# Side-chain replacements in a nanobody against a Corynebacterium Asp23/Gls24 protein

The target was an Asp23/Gls24 family envelope stress response protein from Corynebacterium.

Target sequence: MSTPRPSGLPNLPSYESAQALAEKILGIDGVAELRGGRFGEVALLYPRHKVIGLRLDDAQGHQTLEVNVAAYYGYSLTDLAQSIVAAVTDSGLCDAASIDVVVSDVVKLTQL

Starting nanobody, numbered sequentially along the chain: EVQLVESGGGLVQPGGSLRLSCAASGRISNINVMAWYRQAPGKGRELVAGIIGRDRLVYADSVKGRFTISRDNAKNTLYLQMNSLRPEDTAVYYCVAHQPLVVVTEDFPYPVINYWGQGTLVTVSS

A model of the two together, with the target as the first chain:
């Protein structure tokens, strides 16, 4: 018998819950975009849909939710990360200790 | 789909004032920037002023103290009050909205849309 495989990602939220969380994160002042990573790997996958910028990761025996964003220039990245953690914990999808916030880009209005 | 409709451009003497309006309609949720850009003849587009999020205002150095950007959220309308106009302010002024998306599909794989209005001409001349 081979080692057990996960029969799916643990704690995959419903599509509606993931979409609502992603929208809440985009509503935080200073968040410019949700980012899907270099190869589109940062996403929650559903039939016919992807929710960008959220990924369940099970690395090193720990399960985390990655939140990947671009931020507008001139915002405190520390405050932004704290606001994102609060939005995720308030959603009930994940404990704060299990959240990994990545600010993968900083953008200016001149880049629109 | 978002529609942006500008109004308020015209001919004005140096030192005069104009107020530009941009009405936004359609699926306007998740718009996180509204801004004015301008393009003078023979030049590239440049940012004039923008609102990021709830209330962070950004101005180009060339317009600080003369122009004021504002928004009426009940009317989904962006404004640009232009005072102390100069001939170098002559340009087509464009309203712009930045709409990041949270979901992509095979039919619509784009994670962000920037919308542009058709532009409104401002001419500052004696």
């Amino acid at each position: 018998m081979s080692t057990p495989r996960p029969s799916g990602l643990p704690n995959l939220p419903s599509y509606e819950s993931a979409q609502a969380l992603a929208e809440k994160i985009l509503g935080i002042d200073g968040v410019a975009e949700l980012r899907g990573g270099r190869f589109g790997e940062v996403a929650l996958l559903y039939p016919r849909h992807k929710v960008i910028g959220l990924r369940l990761d099970d690395a090193q025996g720990h399960q985390t939710l990655e939140v990947n964003v671009a931020a507008y220039y001139g915002y405190s990245l520390t405050d932004l990360a704290q606001s994102i953690v609060a939005a995720v914990t308030d959603s009930g999808l994940c404990d704060a200790a299990s959240i990994d916030v990545v600010v993968s880009d900083v953008v200016k209005l001149t880049q629109l | 789909e978002v529609q942006l409709v500008e109004s308020g451009g015209g001919l004005v003497q140096p030192g005069g004032s104009l107020r530009l309006s941009c009405a936004a309609s359609g699926r306007i949720s998740n718009i996180n920037v509204m801004a004015w850009y301008r393009q003078a003849p023979g030049k590239g587009r440049e940012l004039v002023a923008g609102i990021i999020g709830r209330d962070r205002l950004v101005y180009a150095d060339s317009v600080k103290g003369r122009f004021t950007i504002s928004r009426d959220n009940a009317k989904n309308t962006l404004y640009l009050q232009m005072n102390s106009l100069r001939p170098e302010d002559t340009a087509v002024y464009y309203c712009v909205a930045h709409q990041p998306l949270v979901v992509v599909t095979e039919d619509f794989p784009y994670p962000v849309i920037n919308y542009w209005g058709q532009g409104t001409l401002v001419t500052v001349s004696s």

All structures and binding effects were computed rather than measured, and may be mistaken.

## V102→R

The first candidate, V102→R in CDR3, was predicted to bind more weakly than the starting design. Valine had rested against the target's helical A22, E23 and L26 and its strand residue L34, while pairing backbone to backbone with target I52. Arginine reached target Q19 and formed a salt bridge with E23, but left both leucines and I52, and binder V103 lost target H49. The ion pair apparently did not repay the lost nonpolar packing, and valine stayed.

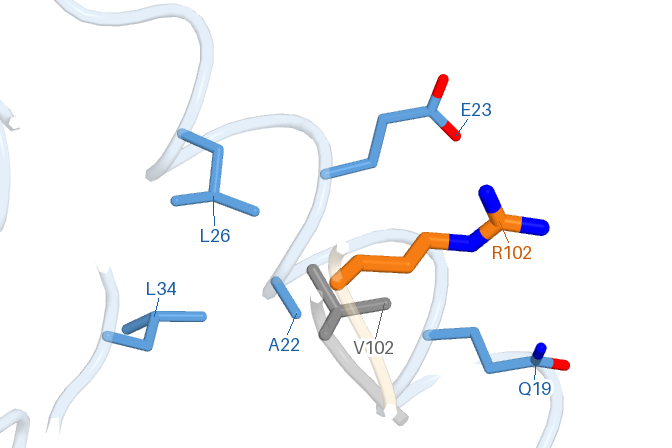
V102→R beside target Q19, A22, E23, L26 and L34, with the old side chain gray, the new one orange and target residues blue. These views use one predicted model apiece and draw its polar contacts as dashes; a bond that most other predictions lack is treated as absent in the text.

## G50→F

G50→F in CDR2 scored far below the incumbent and was discarded. Glycine had only grazed target L109. Phenylalanine packed against it, but the binder's framework residues Y37 and L47 lost their own contacts with that leucine, and binder R54 lost its backbone hydrogen bond to target D29. Despite new contacts with target L112, the ring probably crowded a site that its neighbors already served.

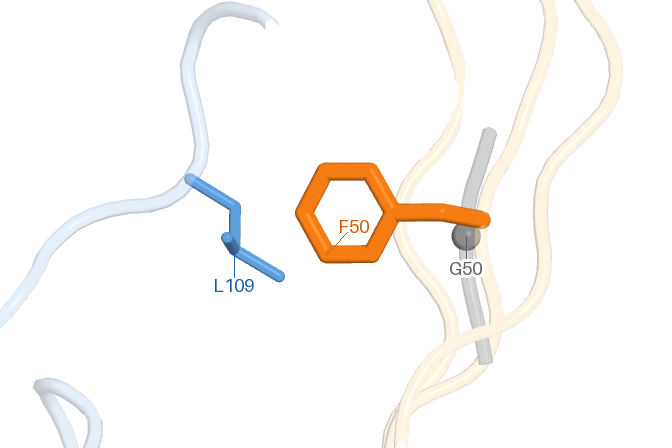
G50→F with target L109.

## V112→T

Predicted binding was essentially unchanged by V112→T in CDR3. Threonine has nearly the shape of valine, and both lay against target E33. The added hydroxyl made no new contact with the target, and valine was retained.

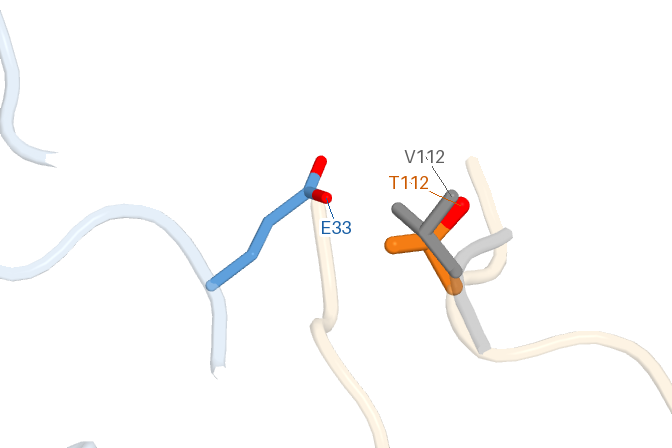
V112→T with target E33.

## R56→I

The CDR2 replacement R56→I was computed to be unfavorable and was not kept. Arginine had stretched along the target loop at G74 and Y75 and hydrogen-bonded to the backbone of Y73. Isoleucine held only Y75, which suggested that a short, branched, uncharged side chain covered this loop poorly.

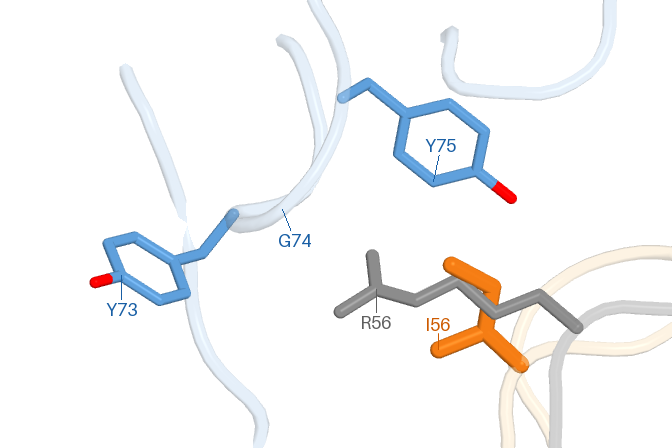
R56→I with target Y73, G74 and Y75.

## R56→K

At the same position, R56→K was predicted to bind more tightly and became the incumbent. Lysine also lacked the hydrogen bond to target Y73, but it preserved the packing against both G74 and Y75. That bond was evidently dispensable. Reach, flexibility or positive charge may have mattered more, although the contacts did not explain why lysine surpassed arginine.

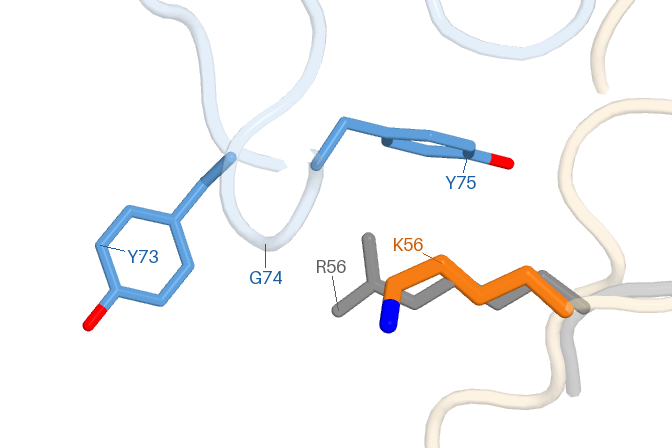
R56→K with target Y73, G74 and Y75.

## V33→I

V33→I in CDR1 was predicted to destabilize the complex, so the incumbent stood. Isoleucine kept valine's contacts with target Y72 and L109 and added L112, while binder N30 gained target L26. In CDR2, however, binder I52 lost target Y75 and binder K56 lost target G74. The extra bulk may have wedged this neighboring loop away from the target.

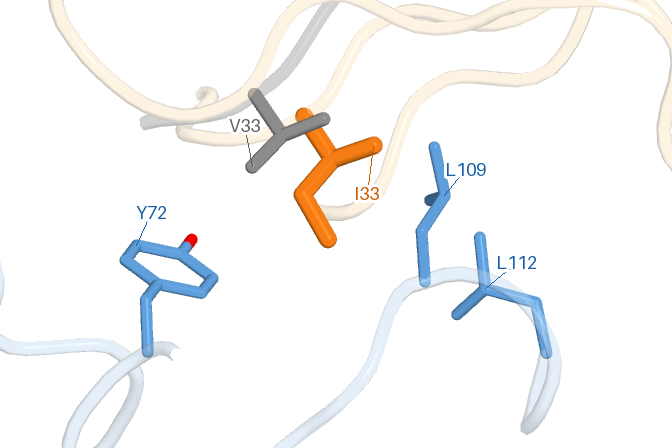
V33→I with target Y72, L109 and L112.

## V102→P

The candidate with V102→P in CDR3 scored above the incumbent, and proline was carried forward with K56. It packed against target A22, E23 and L26, giving up L34 and the backbone bond to target I52. Elsewhere, binder H98 gained a hydrogen bond to target Y72. Unlike arginine, proline was compact and nonpolar and stayed on L26, which plausibly suited this helix face. Its ring may also have helped fix the shape of the loop.

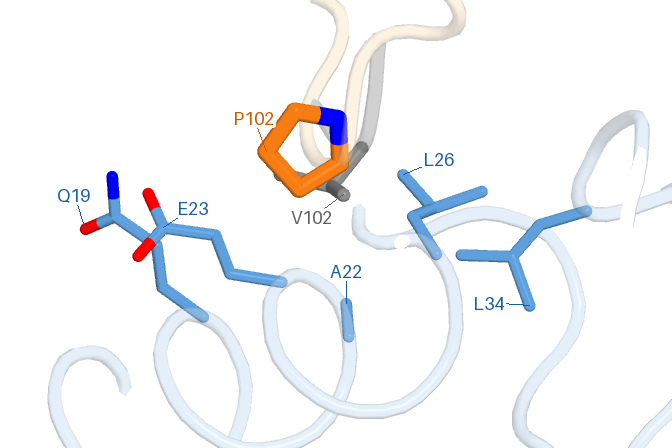
V102→P with target Q19, A22, E23, L26 and L34.

## V103→L

Weaker binding was predicted for V103→L, the next position in CDR3, and valine remained. It had fitted among target Y15, Q19 and H49, whereas leucine lost Y15. Binder P102 gained target Q19, but the bond between binder H98 and target Y72 disappeared. Since both side chains are hydrophobic, the likely difference was shape: valine branches closer to the backbone.

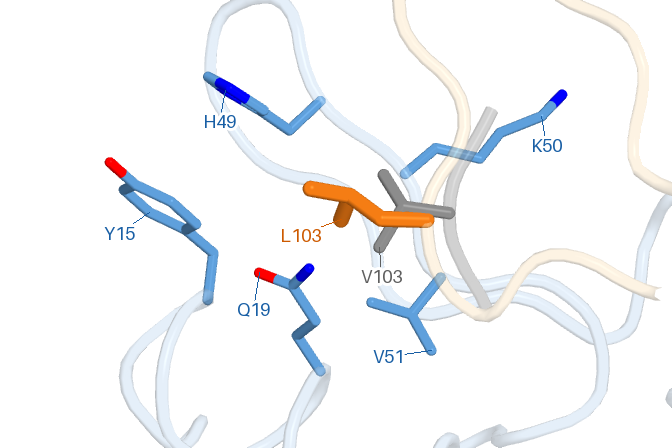
V103→L with target Y15, Q19, H49, K50 and V51.

## P100→W

P100→W in CDR3 was computed to be strongly unfavorable and was rejected. Proline had bridged the target's helical L26 and strand residue E33. Tryptophan lay on E23 and L26 instead, while binder P102 lost target A22 and E23, and binder H98 lost its bond to target Y72. The large indole seemed to compete with P102 for the helix, and removing proline may also have loosened the loop.

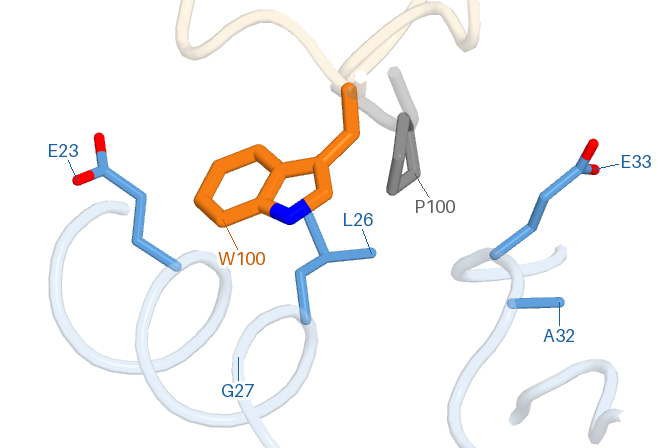
P100→W with target E23, L26, G27, A32 and E33.

## V33→A

Back in CDR1, V33→A was predicted to stabilize the complex, and it joined K56 and P102 in the incumbent. Alanine kept target Y72 but no longer reached L109. Binder Y37 gained hydrogen bonds to the backbone of target T110 and L112, and binder H98 exchanged its bond to target Y72 for one to the backbone of A32. With alanine above valine and isoleucine below it, a smaller residue here probably let the surrounding groups settle against the target.

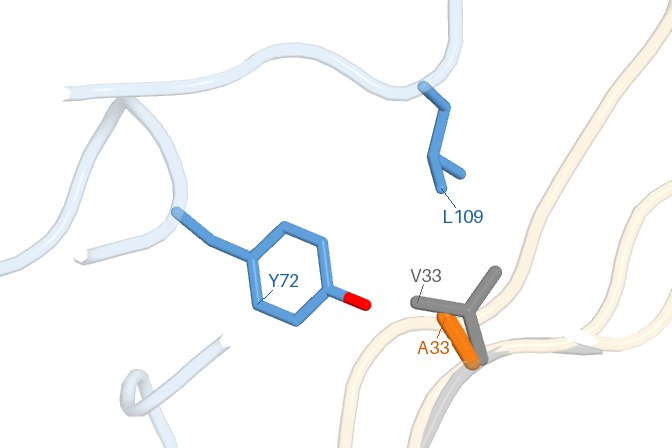
V33→A with target Y72 and L109.

## H98→R

H98→R in CDR3 scored about level with the incumbent, which kept histidine. Both residues hydrogen-bonded to the backbone of target A32. Arginine made a salt bridge with target E33 and engaged Y72, but gave up histidine's packing on E33 and L112, and binder V58 lost target L109. The gains and losses appeared to cancel.

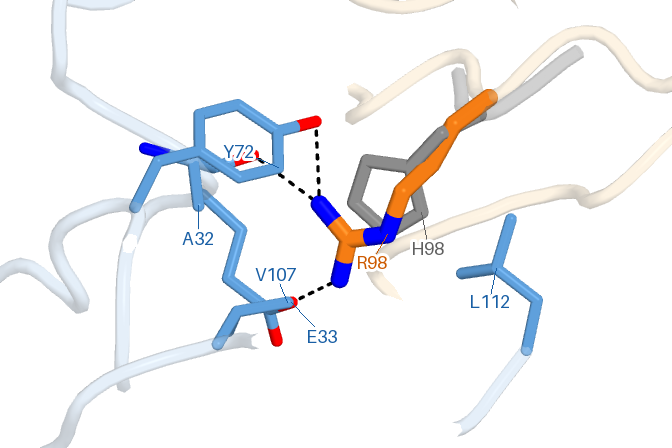
H98→R with target A32, E33, Y72, V107 and L112.

## N30→S

The computed effect of N30→S in CDR1 was neutral, and it was not adopted. Asparagine had only brushed target E23, and serine had no persistent target contact, as might be expected of a peripheral position. Binder P102 regained the backbone bond to target I52 while binder P100 lost target A32, with no evident net benefit.

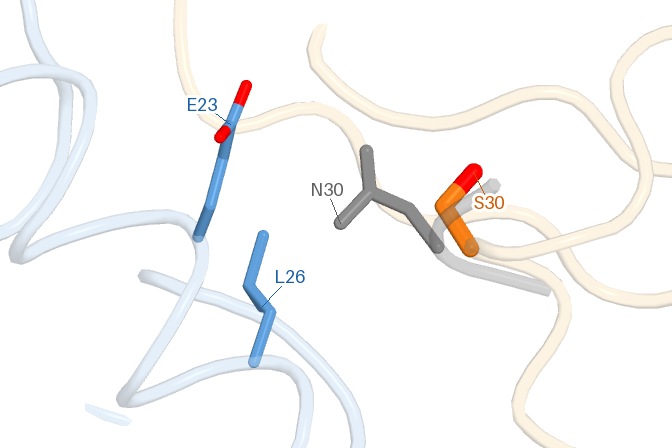
N30→S with target E23 and L26.

## I52→V

In the binder's CDR2, I52→V left predicted binding about the same. Valine reached target Y72, Y75 and L109 just as isoleucine had, so this hydrophobic cluster seemed to tolerate the loss of one carbon. Isoleucine stayed in the incumbent.

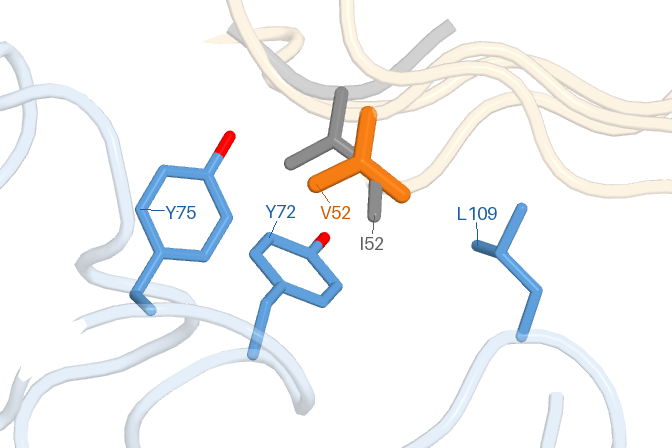
Binder I52→V with target Y72, Y75 and L109.

## I52→M

The candidate bearing I52→M scored neither clearly above nor below the incumbent and was set aside. Methionine packed against target Y72 and L109, with a backbone hydrogen bond replacing the packing on Y75. Contacts shifted nearby: binder N32 lost bonds to target A32 and Y72 but gained one to L26, binder H98 lost its bond to target A32, and binder A33 gained contacts with target Y72 and L109. The site apparently accepted several nonpolar shapes.

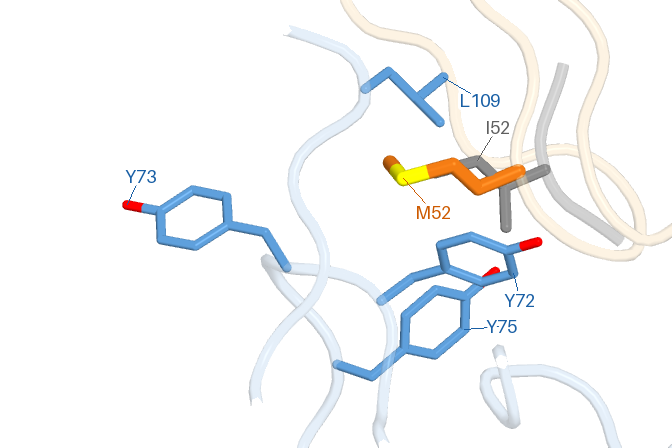
Binder I52→M with target Y72, Y73, Y75 and L109.

## A35→L

A35→L in CDR1 was predicted to bind more weakly, and alanine was kept. Alanine had scarcely met target L109, whereas leucine packed against both L109 and L112. Although hydrogen bonds appeared elsewhere to target Y72 and Y75, binder Y37 lost its bonds to the backbone of target T110 and L112. As at positions 33 and 50, added bulk near the target's C-terminal segment seemed to disturb more useful contacts than it supplied.

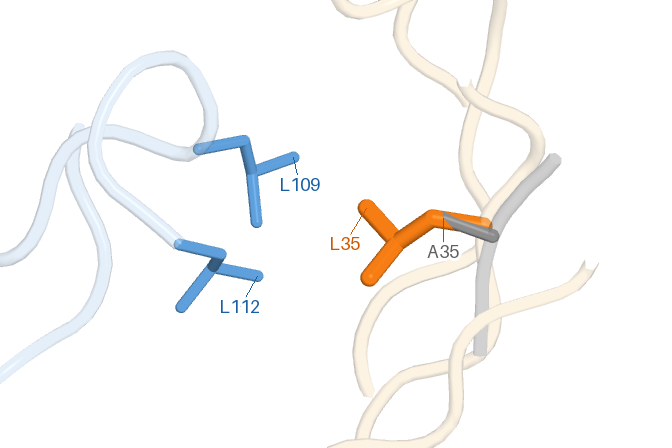
A35→L with target L109 and L112.

## V104→R

V104→R in CDR3 was predicted to destabilize the complex greatly and was dropped. Arginine preserved the backbone pairing with target K50 and the packing on target I52, but lost valine's packing against K50. Binder P102 lost target E23 while regaining its backbone bond to target I52, and binder H98 switched from target A32 to Y72. These shifts hardly explained so large a penalty. Placing a positive charge beside target K50 may have contributed.

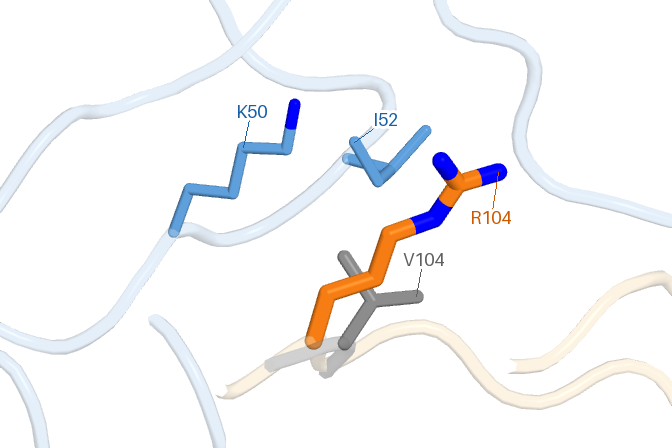
V104→R with target K50 and I52.

## V33→A + R56→K + V102→P

The best design of the series carried V33→A + R56→K + V102→P. It scored far above the starting nanobody, and its interface was modelled with confidence.

Final sequence: EVQLVESGGGLVQPGGSLRLSCAASGRISNINAMAWYRQAPGKGRELVAGIIGRDKLVYADSVKGRFTISRDNAKNTLYLQMNSLRPEDTAVYYCVAHQPLPVVTEDFPYPVINYWGQGTLVTVSS

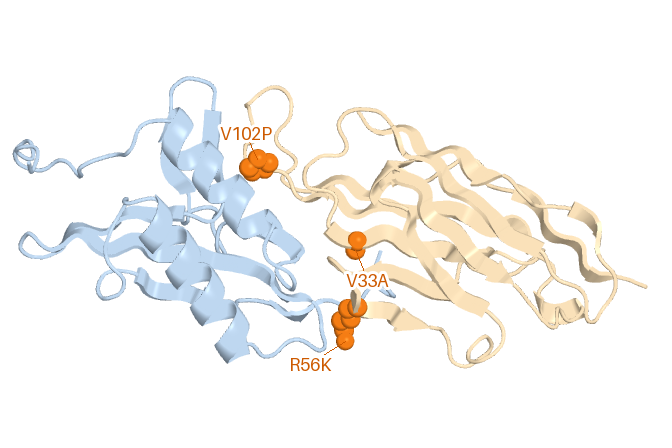
The final complex, with the target pale blue, the binder pale orange and side chains that differ from the start as orange spheres.

## What the predictions favored

Against the target's helix and adjoining strands, the predictions favored compact, nonpolar CDR3 residues. Binder P100 and P102 shared target L26, binder V103 fitted among target Y15, Q19 and H49, and binder V104 combined backbone pairing with packing at target K50.

Around target Y72 and the C-terminal segment from L109 to L112, they favored small residues at binder positions 33, 35 and 50. These probably left room for the framework's Y37 to hydrogen-bond to the target backbone and for L47 to pack against it. Binder N32, never replaced, bonded to target V31, A32 and Y72. Binder position 52 accepted isoleucine, valine or methionine, and position 98 accepted histidine or arginine beside target E33. At position 56, lysine was the best side chain tried along target G74 and Y75.

The changes to avoid were added bulk near target L109, tryptophan at binder position 100, leucine at 103, isoleucine at 56, and arginine at 102 or 104. A new contact or salt bridge was not enough to improve predicted binding, and the favored side chains appeared to be those that fitted their own site while leaving room for their neighbors.